# Side-chain swaps in a nanobody against an SprT-like protein

Target, an SprT-like domain-containing protein from Gammaproteobacteria: MDSTDAIAALMSWAVMLSHYPSPTHLPVIEYAPHRFFVEHACGGKKCGAIGWYDNQGTIYIDERLKSQDTVSTRGLIVHEMVHYLQDLSGKFDPTGCRDSRLREQEAYAIQREFIARAAGQAAFLTVMFRDC

Starting nanobody binder, numbered sequentially: QVQLQESGGGLVQAGGSLRLSCVASGRTVSDLLTVWFRQAPGKERKFVAAIFGDRTKYAESVKGRFTISRDNAKNTVHLQMNSLKPEDTAVYYCHSLDFSSGESYWGKGTQVTVSS

Modelled complex:
Amino acid sequence: MDSTDAIAALMSWAVMLSHYPSPTHLPVIEYAPHRFFVEHACGGKKCGAIGWYDNQGTIYIDERLKSQDTVSTRGLIVHEMVHYLQDLSGKFDPTGCRDSRLREQEAYAIQREFIARAAGQAAFLTVMFRDC
Amino acid sequence: QVQLQESGGGLVQAGGSLRLSCVASGRTVSDLLTVWFRQAPGKERKFVAAIFGDRTKYAESVKGRFTISRDNAKNTVHLQMNSLKPEDTAVYYCHSLDFSSGESYWGKGTQVTVSS
């Protein structure tokens, strides 16, 4: 999922399901190997992260998902798009642990709603938060 | 299969109004996220407005001038465009995403030209 039209469509969903305004610019989607997520999302410790937003307009998705246009993959991208919208909003302290939990709580909630609507039933997600 | 047909484009003087329509077939519009995009020559498609259920969203550049609405009886989404400016000149596309299938559909577009 890397065409400009597909990215715009998913951003339309992220905006519609959130309280954020439509952004002037779309985020860039990049694909990366798992070790990238271990380093950047998980502080070098082994983890299951497969998506990450860099706070600079780029969303990274695990490269194994590049050829898969599934509800789950779209939901993951929507989750990271919520982080993009949060970044643009200026409402969160990027260094604050409490704000990190609030950002993830919101992103998971919107991801869950997206997947539930796409599947026509309740969505079950394993959520991961850092303790403060 | 969802099919989308836009209509209502044309030539209008600045300050004028147009009403675009996007007629859907194959699904009810109430079950779709419908988005209007526009594309000026040589530029990327840009978000204009969207409607899903009772929710609407607008690009900042059109807020207060454009209104998106849905007519369930005619299975149609409308874009009312008031106070048109030359910079609104573009091909306007209707786009929908069907949550049930995960498929997305594009209309063929309708030209809007705003002259000074």
């Amino acid at each position: 999922m890397d065409s400009t039209d597909a990215i715009a469509a998913l951003m339309s969903w992220a905006v519609m399901l959130s309280h954020y305004p439509s952004p002037t610019h779309l985020p860039v989607i990049e694909y990366a190997p798992h070790r990238f997520f271990v380093e950047h999302a998980c502080g070098g410790k082994k983890c299951g992260a497969i998506g990450w937003y860099d706070n600079q307009g780029t969303i990274y998705i695990d490269e194994r998902l590049k050829s898969q246009d599934t509800v789950s993959t779209r939901g993951l991208i929507v989750h990271e798009m919520v982080h993009y919208l949060q970044d643009l909003s200026g409402k969160f302290d990027p260094t604050g642990c409490r704000d990190s939990r609030l950002r993830e709580q919101e992103a998971y909630a919107i991801q869950r709603e997206f997947i539930a609507r796409a599947a026509g039933q309740a969505a079950f997600l394993t959520v991961m938060f850092r303790d403060c | 299969q969802v099919q989308l047909q836009e209509s209502g484009g044309g030539l209008v003087q600045a300050g004028g109004s147009l009403r675009l329509s996007c007629v859907a077939s194959g699904r009810t519009v109430s079950d779709l996220l419908t988005v209007w995009f526009r594309q000026a020559p040589g530029k990327e498609r840009k978000f204009v407005a969207a409607i899903f259920g009772d929710r609407t969203k607008y690009a900042e550049s059109v807020k207060g001038r454009f209104t998106i609405s849905r007519d369930n009886a005619k299975n149609t989404v409308h874009l009312q465009m008031n106070s048109l400016k030359p910079e609104d000149t573009a091909v306007y596309y209707c786009h929908s995403l069907d949550f049930s299938s995960g498929e997305s559909y594009w209309g063929k577009g309708t030209q809007v030209t705003v002259s000074s």

All structures were computed, and every binding outcome was inferred from them rather than measured.

## Round 1: F52Y/F99A/S100A

F52Y/F99A/S100A was predicted to improve binding over the starting design, giving the current lead. In CDR2, Y52 kept the contacts with target W13, M16 and R117 and added a hydrogen bond to R117. In CDR3, A99 lost target R117, but both alanines formed backbone hydrogen bonds to target R74. Smaller side chains may have let the loop settle closer.

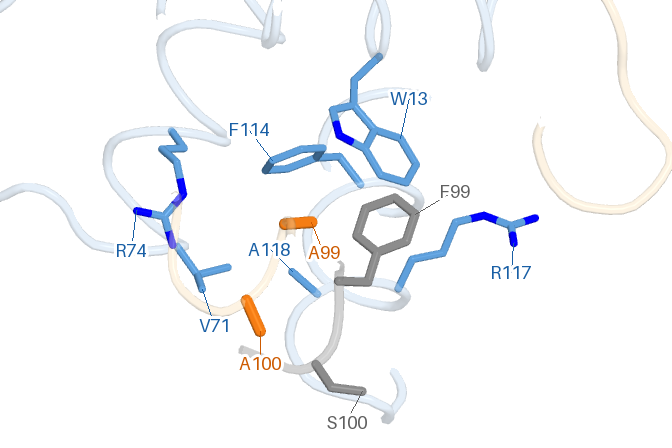
F99A/S100A near target W13, R74, F114 and A118, with old side chains gray, new ones orange and target residues blue. The close-ups each come from a single predicted structure, whose polar contacts are dashed; the text goes by what most predictions agree on, which may be fewer bonds.

## Round 2: L33D/L97M/A100L

Predicted binding was far weaker with L33D/L97M/A100L, which was discarded. In the current lead, L33 of CDR1 lay against target S12, W13 and M16, while CDR3 residues L97 and A100 met target A9/W13 and R74/A118, respectively. The variant could not be placed reliably. Burying aspartate beside nonpolar side chains was a plausible cause, though not an isolated one.

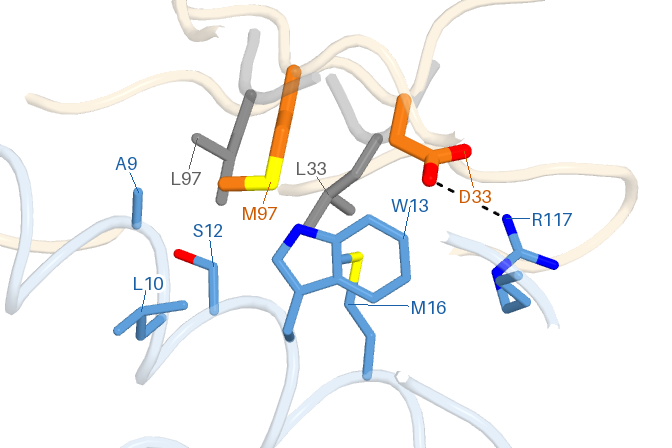
L33D/L97M with target A9, S12, W13 and M16.

## Round 3: Y52F/S104G

Y52F/S104G was predicted to be helpful and was carried forward. F52 still touched target W13, M16 and R117, suggesting that the tyrosine's hydrogen bond was dispensable. In CDR3, G104 grazed target M1, whereas serine had no stable partner. Binder A99 lost target F114 and binder W106 lost target D5, so the contacts did not explain the gain.

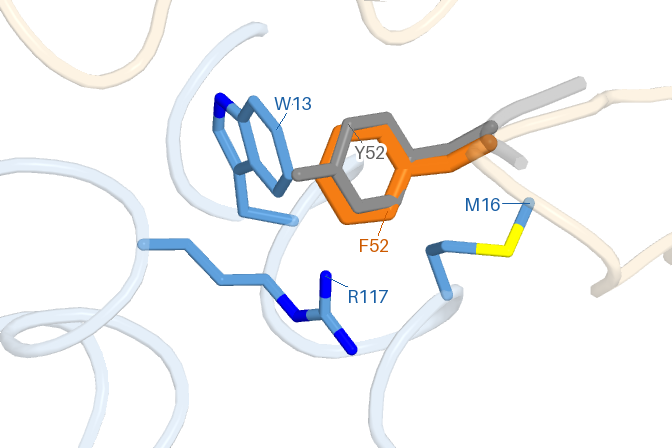
Y52F beside target W13, M16 and R117.

## Round 4: L97Q/S101D

With L97Q/S101D the nanobody was more likely to bind, by the model, and became the current lead. Q97 retained leucine's contacts with target A9 and W13, and its amide added hydrogen bonds to W13 and the A9 backbone. CDR3 residue 101 only brushed target R74, before and after. The framework may also have contributed: F37 met target A8, R45 formed a salt bridge with target D5, and K46 hydrogen-bonded to the target T24 backbone.

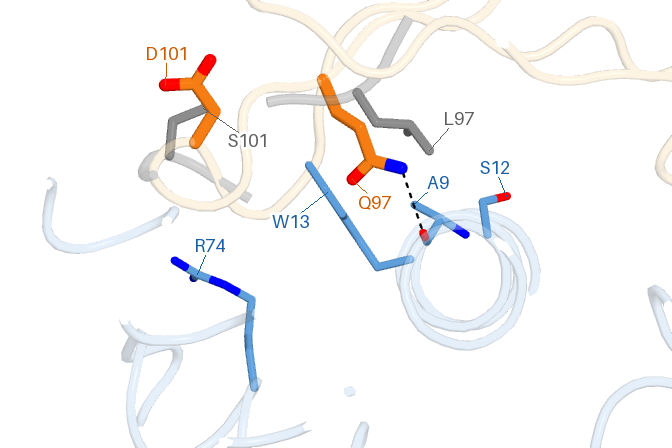
L97Q/S101D with target A9, W13 and R74.

## Round 5: R55V/A99M/G102W

R55V/A99M/G102W was predicted to impair binding severely and was dropped. In CDR2, V55 still touched target M16 but lacked arginine's hydrogen bond to that backbone and its salt bridge with target E113. In CDR3, M99 lost target F114, and W102 leaned on target R74, which glycine had only skimmed. Binder residues 99 and 100 both lost their backbone bonds to R74, perhaps because added bulk displaced the loop.

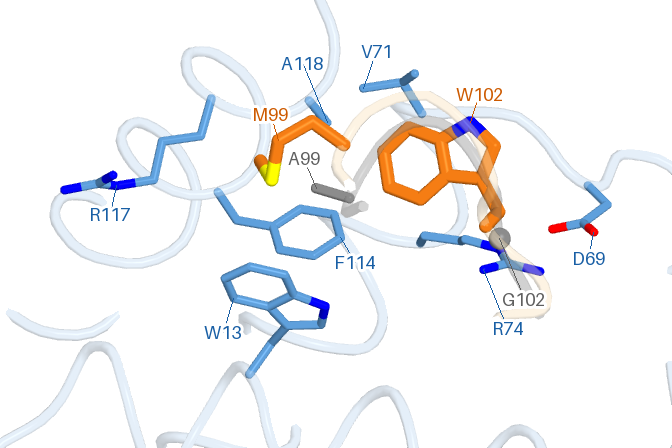
A99M/G102W near target W13, D69, R74 and F114.

## Round 6: F52L/Q97A/A99V

Predicted binding was stronger after F52L/Q97A/A99V, and this variant became the current lead. L52 and V99 kept their predecessors' partners, while A97 gave up glutamine's hydrogen bonds and scarcely reached target W13. Binder F47 and A50 gained contacts with target S12 and M16, respectively. Valine may have better filled the space among target W13, F114, R117 and A118, but no single swap could be credited.

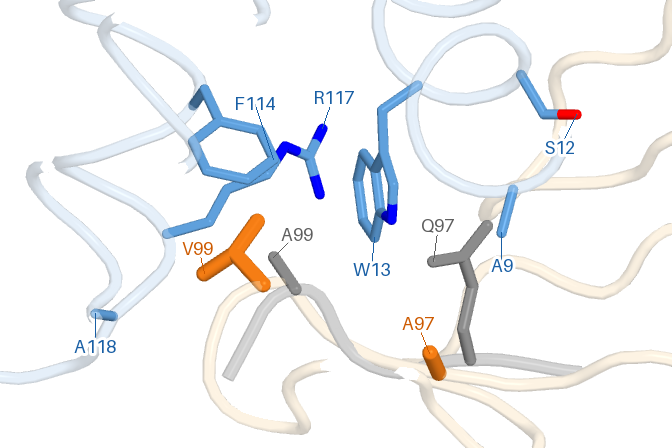
Q97A/A99V with target A9, W13, F114 and A118.

## Round 7: L52F/V99P

L52F/V99P was predicted to be harmful and was not kept. Both positions retained their target partners. Binder E44 and A100 gained contacts with target T4 and A118, respectively, while binder A50 lost target M16. These shifts offered no clear explanation, although the larger ring or rigid proline may have fitted less well.

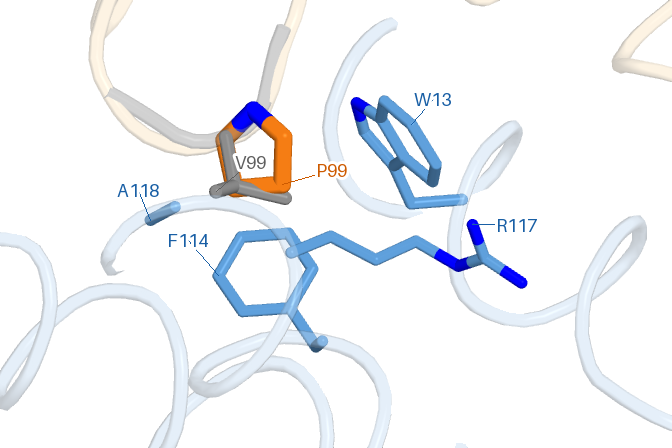
V99P among target W13, F114, R117 and A118.

## Round 8: R55M/D98W

R55M/D98W left the nanobody less likely to bind, by the model, so the current lead stood. The binder adopted a different pose. M55 lacked arginine's hydrogen bond to the target M16 backbone and lay against target W13, M16, F114, R117 and A118. In CDR3, residue 98 traded a glancing contact with target W13 for packing against target D69. The lost bond may have helped orient the binder.

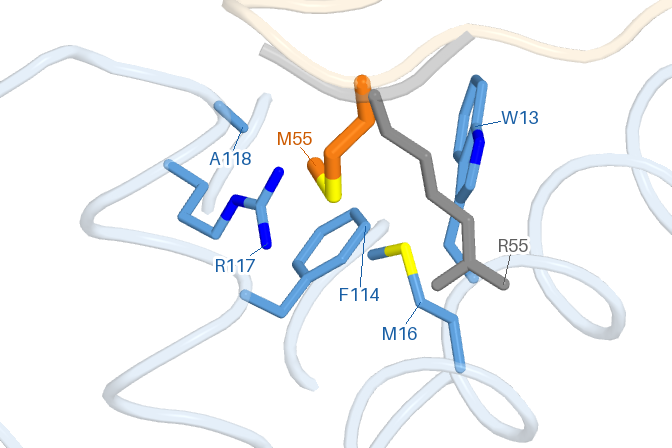
R55M near target W13, M16 and F114, with the old binder laid onto the new pose.

## Round 9: L52Y/G102L

L52Y/G102L gave much weaker predicted binding and was rejected. Y52 added a hydrogen bond to target R117, and L102 reached target L10 and R74, but binder F47 and A50 lost target S12 and M16. Since tyrosine had been tolerated earlier, replacing the flexible G102 was a possible cause.

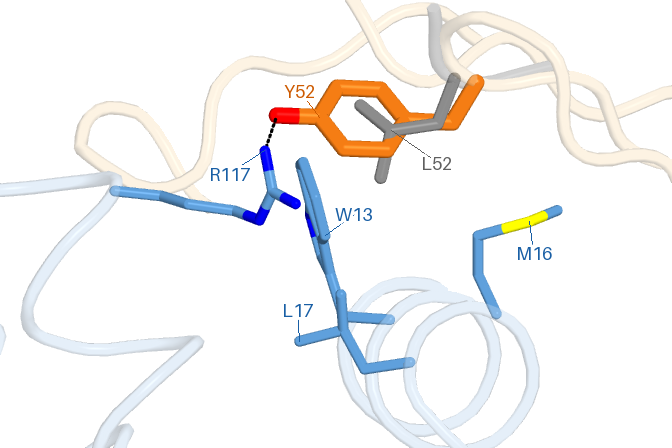
L52Y beside target W13, M16, L17 and R117.

## Round 10: K57V/V99D

K57V/V99D was predicted to be very harmful and was set aside. K57 in CDR2 had hydrogen-bonded to the backbone of target V15, S18 and Y20, whereas valine merely touched target M16. D99 kept the backbone bond to target R74 but lost target R117 and put a charge beside target W13 and F114. Either change could have outweighed new contacts elsewhere with target S12 and H19.

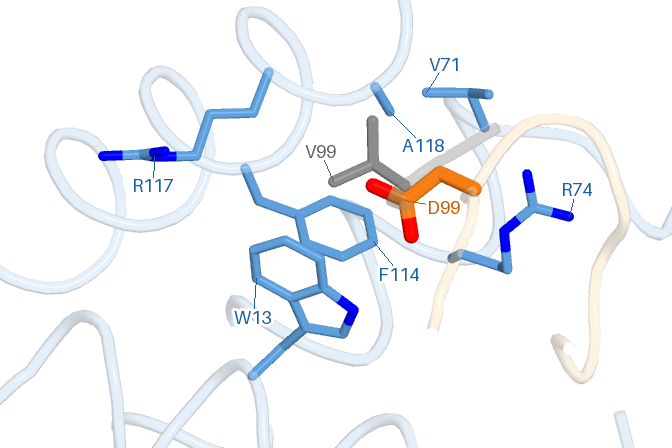
V99D with target W13, R74, F114 and R117.

## Round 11: K57I/G102H

By the model, K57I/G102H was far less likely to bind, and the current lead was retained. I57 preserved packing against target V15 and M16 but lost lysine's hydrogen bonds, and binder F47, A50 and L52 also shed contacts. H102 gained a hydrogen bond to target D69, apparently too little to compensate.

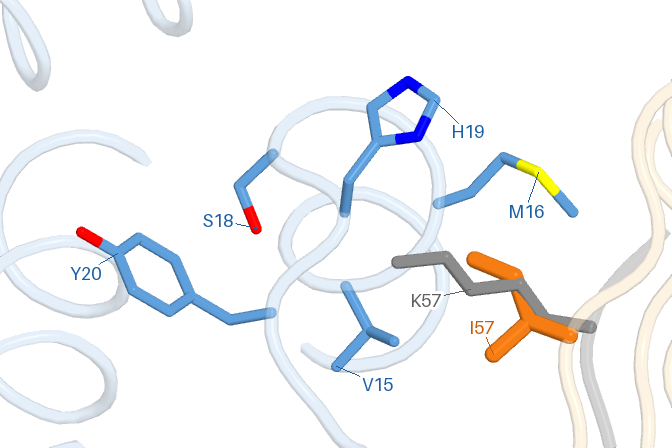
K57I near target V15, M16, S18 and Y20.

## Round 12: L52A/G102S

L52A/G102S was predicted to impair binding greatly and was not adopted. A52 kept target M16 but lost W13 and R117, probably being too short to span them. S102 hydrogen-bonded to target D69, while the framework lost contacts with target A8 and T24 and its salt bridge with target D5.

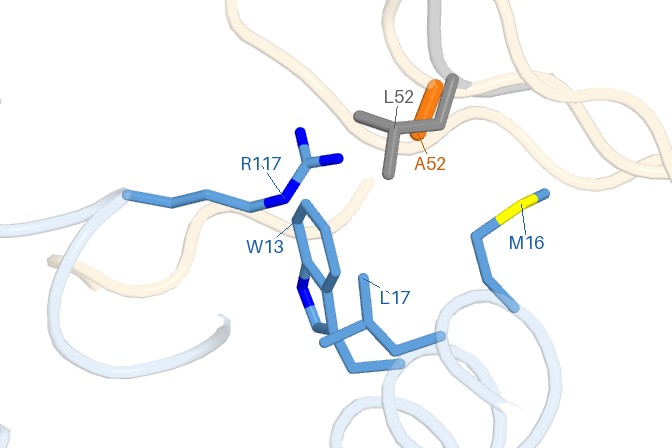
L52A beside target W13, M16 and R117.

## Round 13: L52G/K57N/V99F

Predicted binding was far weaker for L52G/K57N/V99F, which was discarded. No dependable pose emerged, so new contacts could not be assigned. The swaps removed the leucine beside target W13 and M16, shortened the side chain that had reached the target backbone, and enlarged the one facing target F114. Any of these could have contributed.

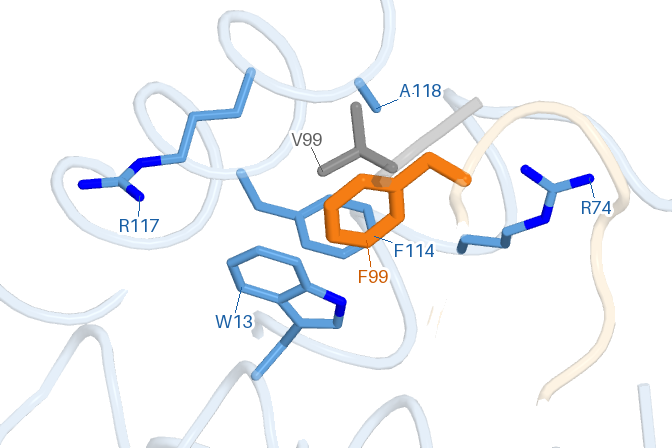
V99F with target W13, R74, F114 and A118.

## Round 14: L52K/V99F

L52K/V99F was predicted to be strongly harmful and was dropped. The complex was again too uncertain to interpret. Lysine may have been unwelcome where leucine had met target W13, M16 and the positively charged R117. F99 had been accommodated in the starting design, so its size alone was an incomplete explanation.

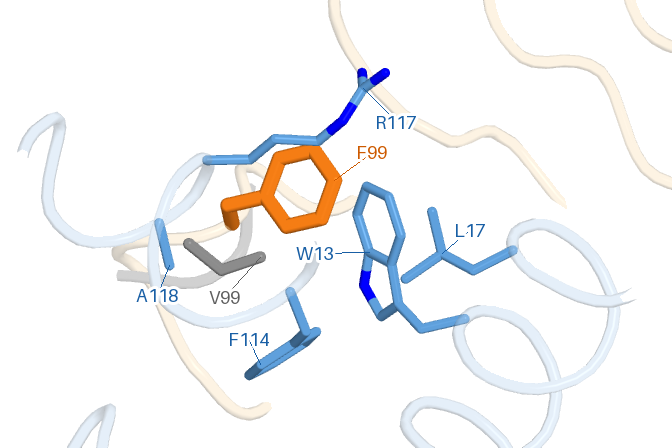
V99F near target W13, L17, F114 and R117.

## Round 15: A97V/D101T

A97V/D101T made predicted binding much weaker and was not kept. V97 rested against target A9 instead of grazing W13, and T101 lost aspartate's faint contact with target R74. Binder K46, F47 and A50 lost target T24, S12 and M16, respectively. Because the larger leucine and glutamine had fitted at position 97, valine's branching near the backbone, or the lost charge at 101, seemed likelier causes than size.

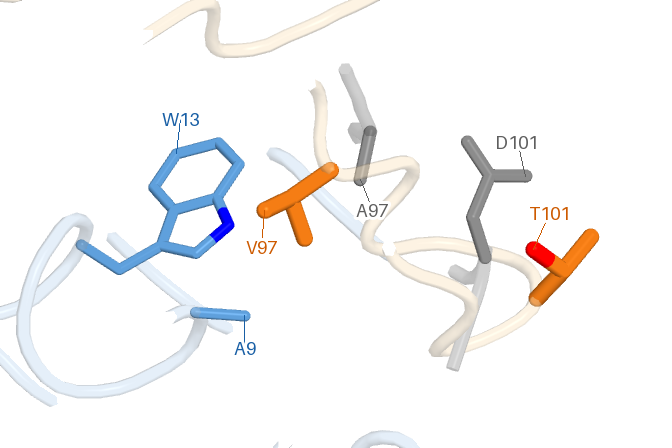
A97V/D101T with target A9 and W13.

## Final design

The best design came from round 6 and was far more likely to bind than the start, by the model. Its net swaps were F52L/L97A/F99V/S100A/S101D/S104G.

Final sequence: QVQLQESGGGLVQAGGSLRLSCVASGRTVSDLLTVWFRQAPGKERKFVAAILGDRTKYAESVKGRFTISRDNAKNTVHLQMNSLKPEDTAVYYCHSADVADGEGYWGKGTQVTVSS

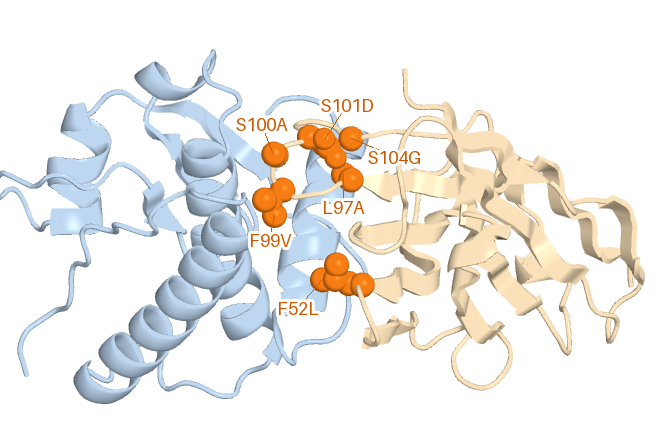
The final complex, with the target pale blue, the binder pale orange and side chains that differ from the start as orange spheres.

## What the target wants from a binder

The predictions favored nonpolar side chains of moderate size around target W13 and M16: leucine at binder positions 33 and 52, and valine at 99, which also met target F114, R117 and A118. Polar anchors surrounded this patch. Binder R55 and K57 offered long hydrogen-bond donors to the target backbone, and the backbone of residue 99 bonded to target R74. Framework F37, R45, K46, F47 and W106 extended the confidently modelled interface, with R45 pairing with target D5.

The predictions disfavored charge at binder positions 33, 52 or 99, very small residues at 52, and replacement of R55, K57 or G102. They also favored keeping A97 with D101. Because swaps always came in combination, these preferences remained inferences. Added hydrogen bonds were no guarantee of stronger predicted binding, particularly when existing packing was lost.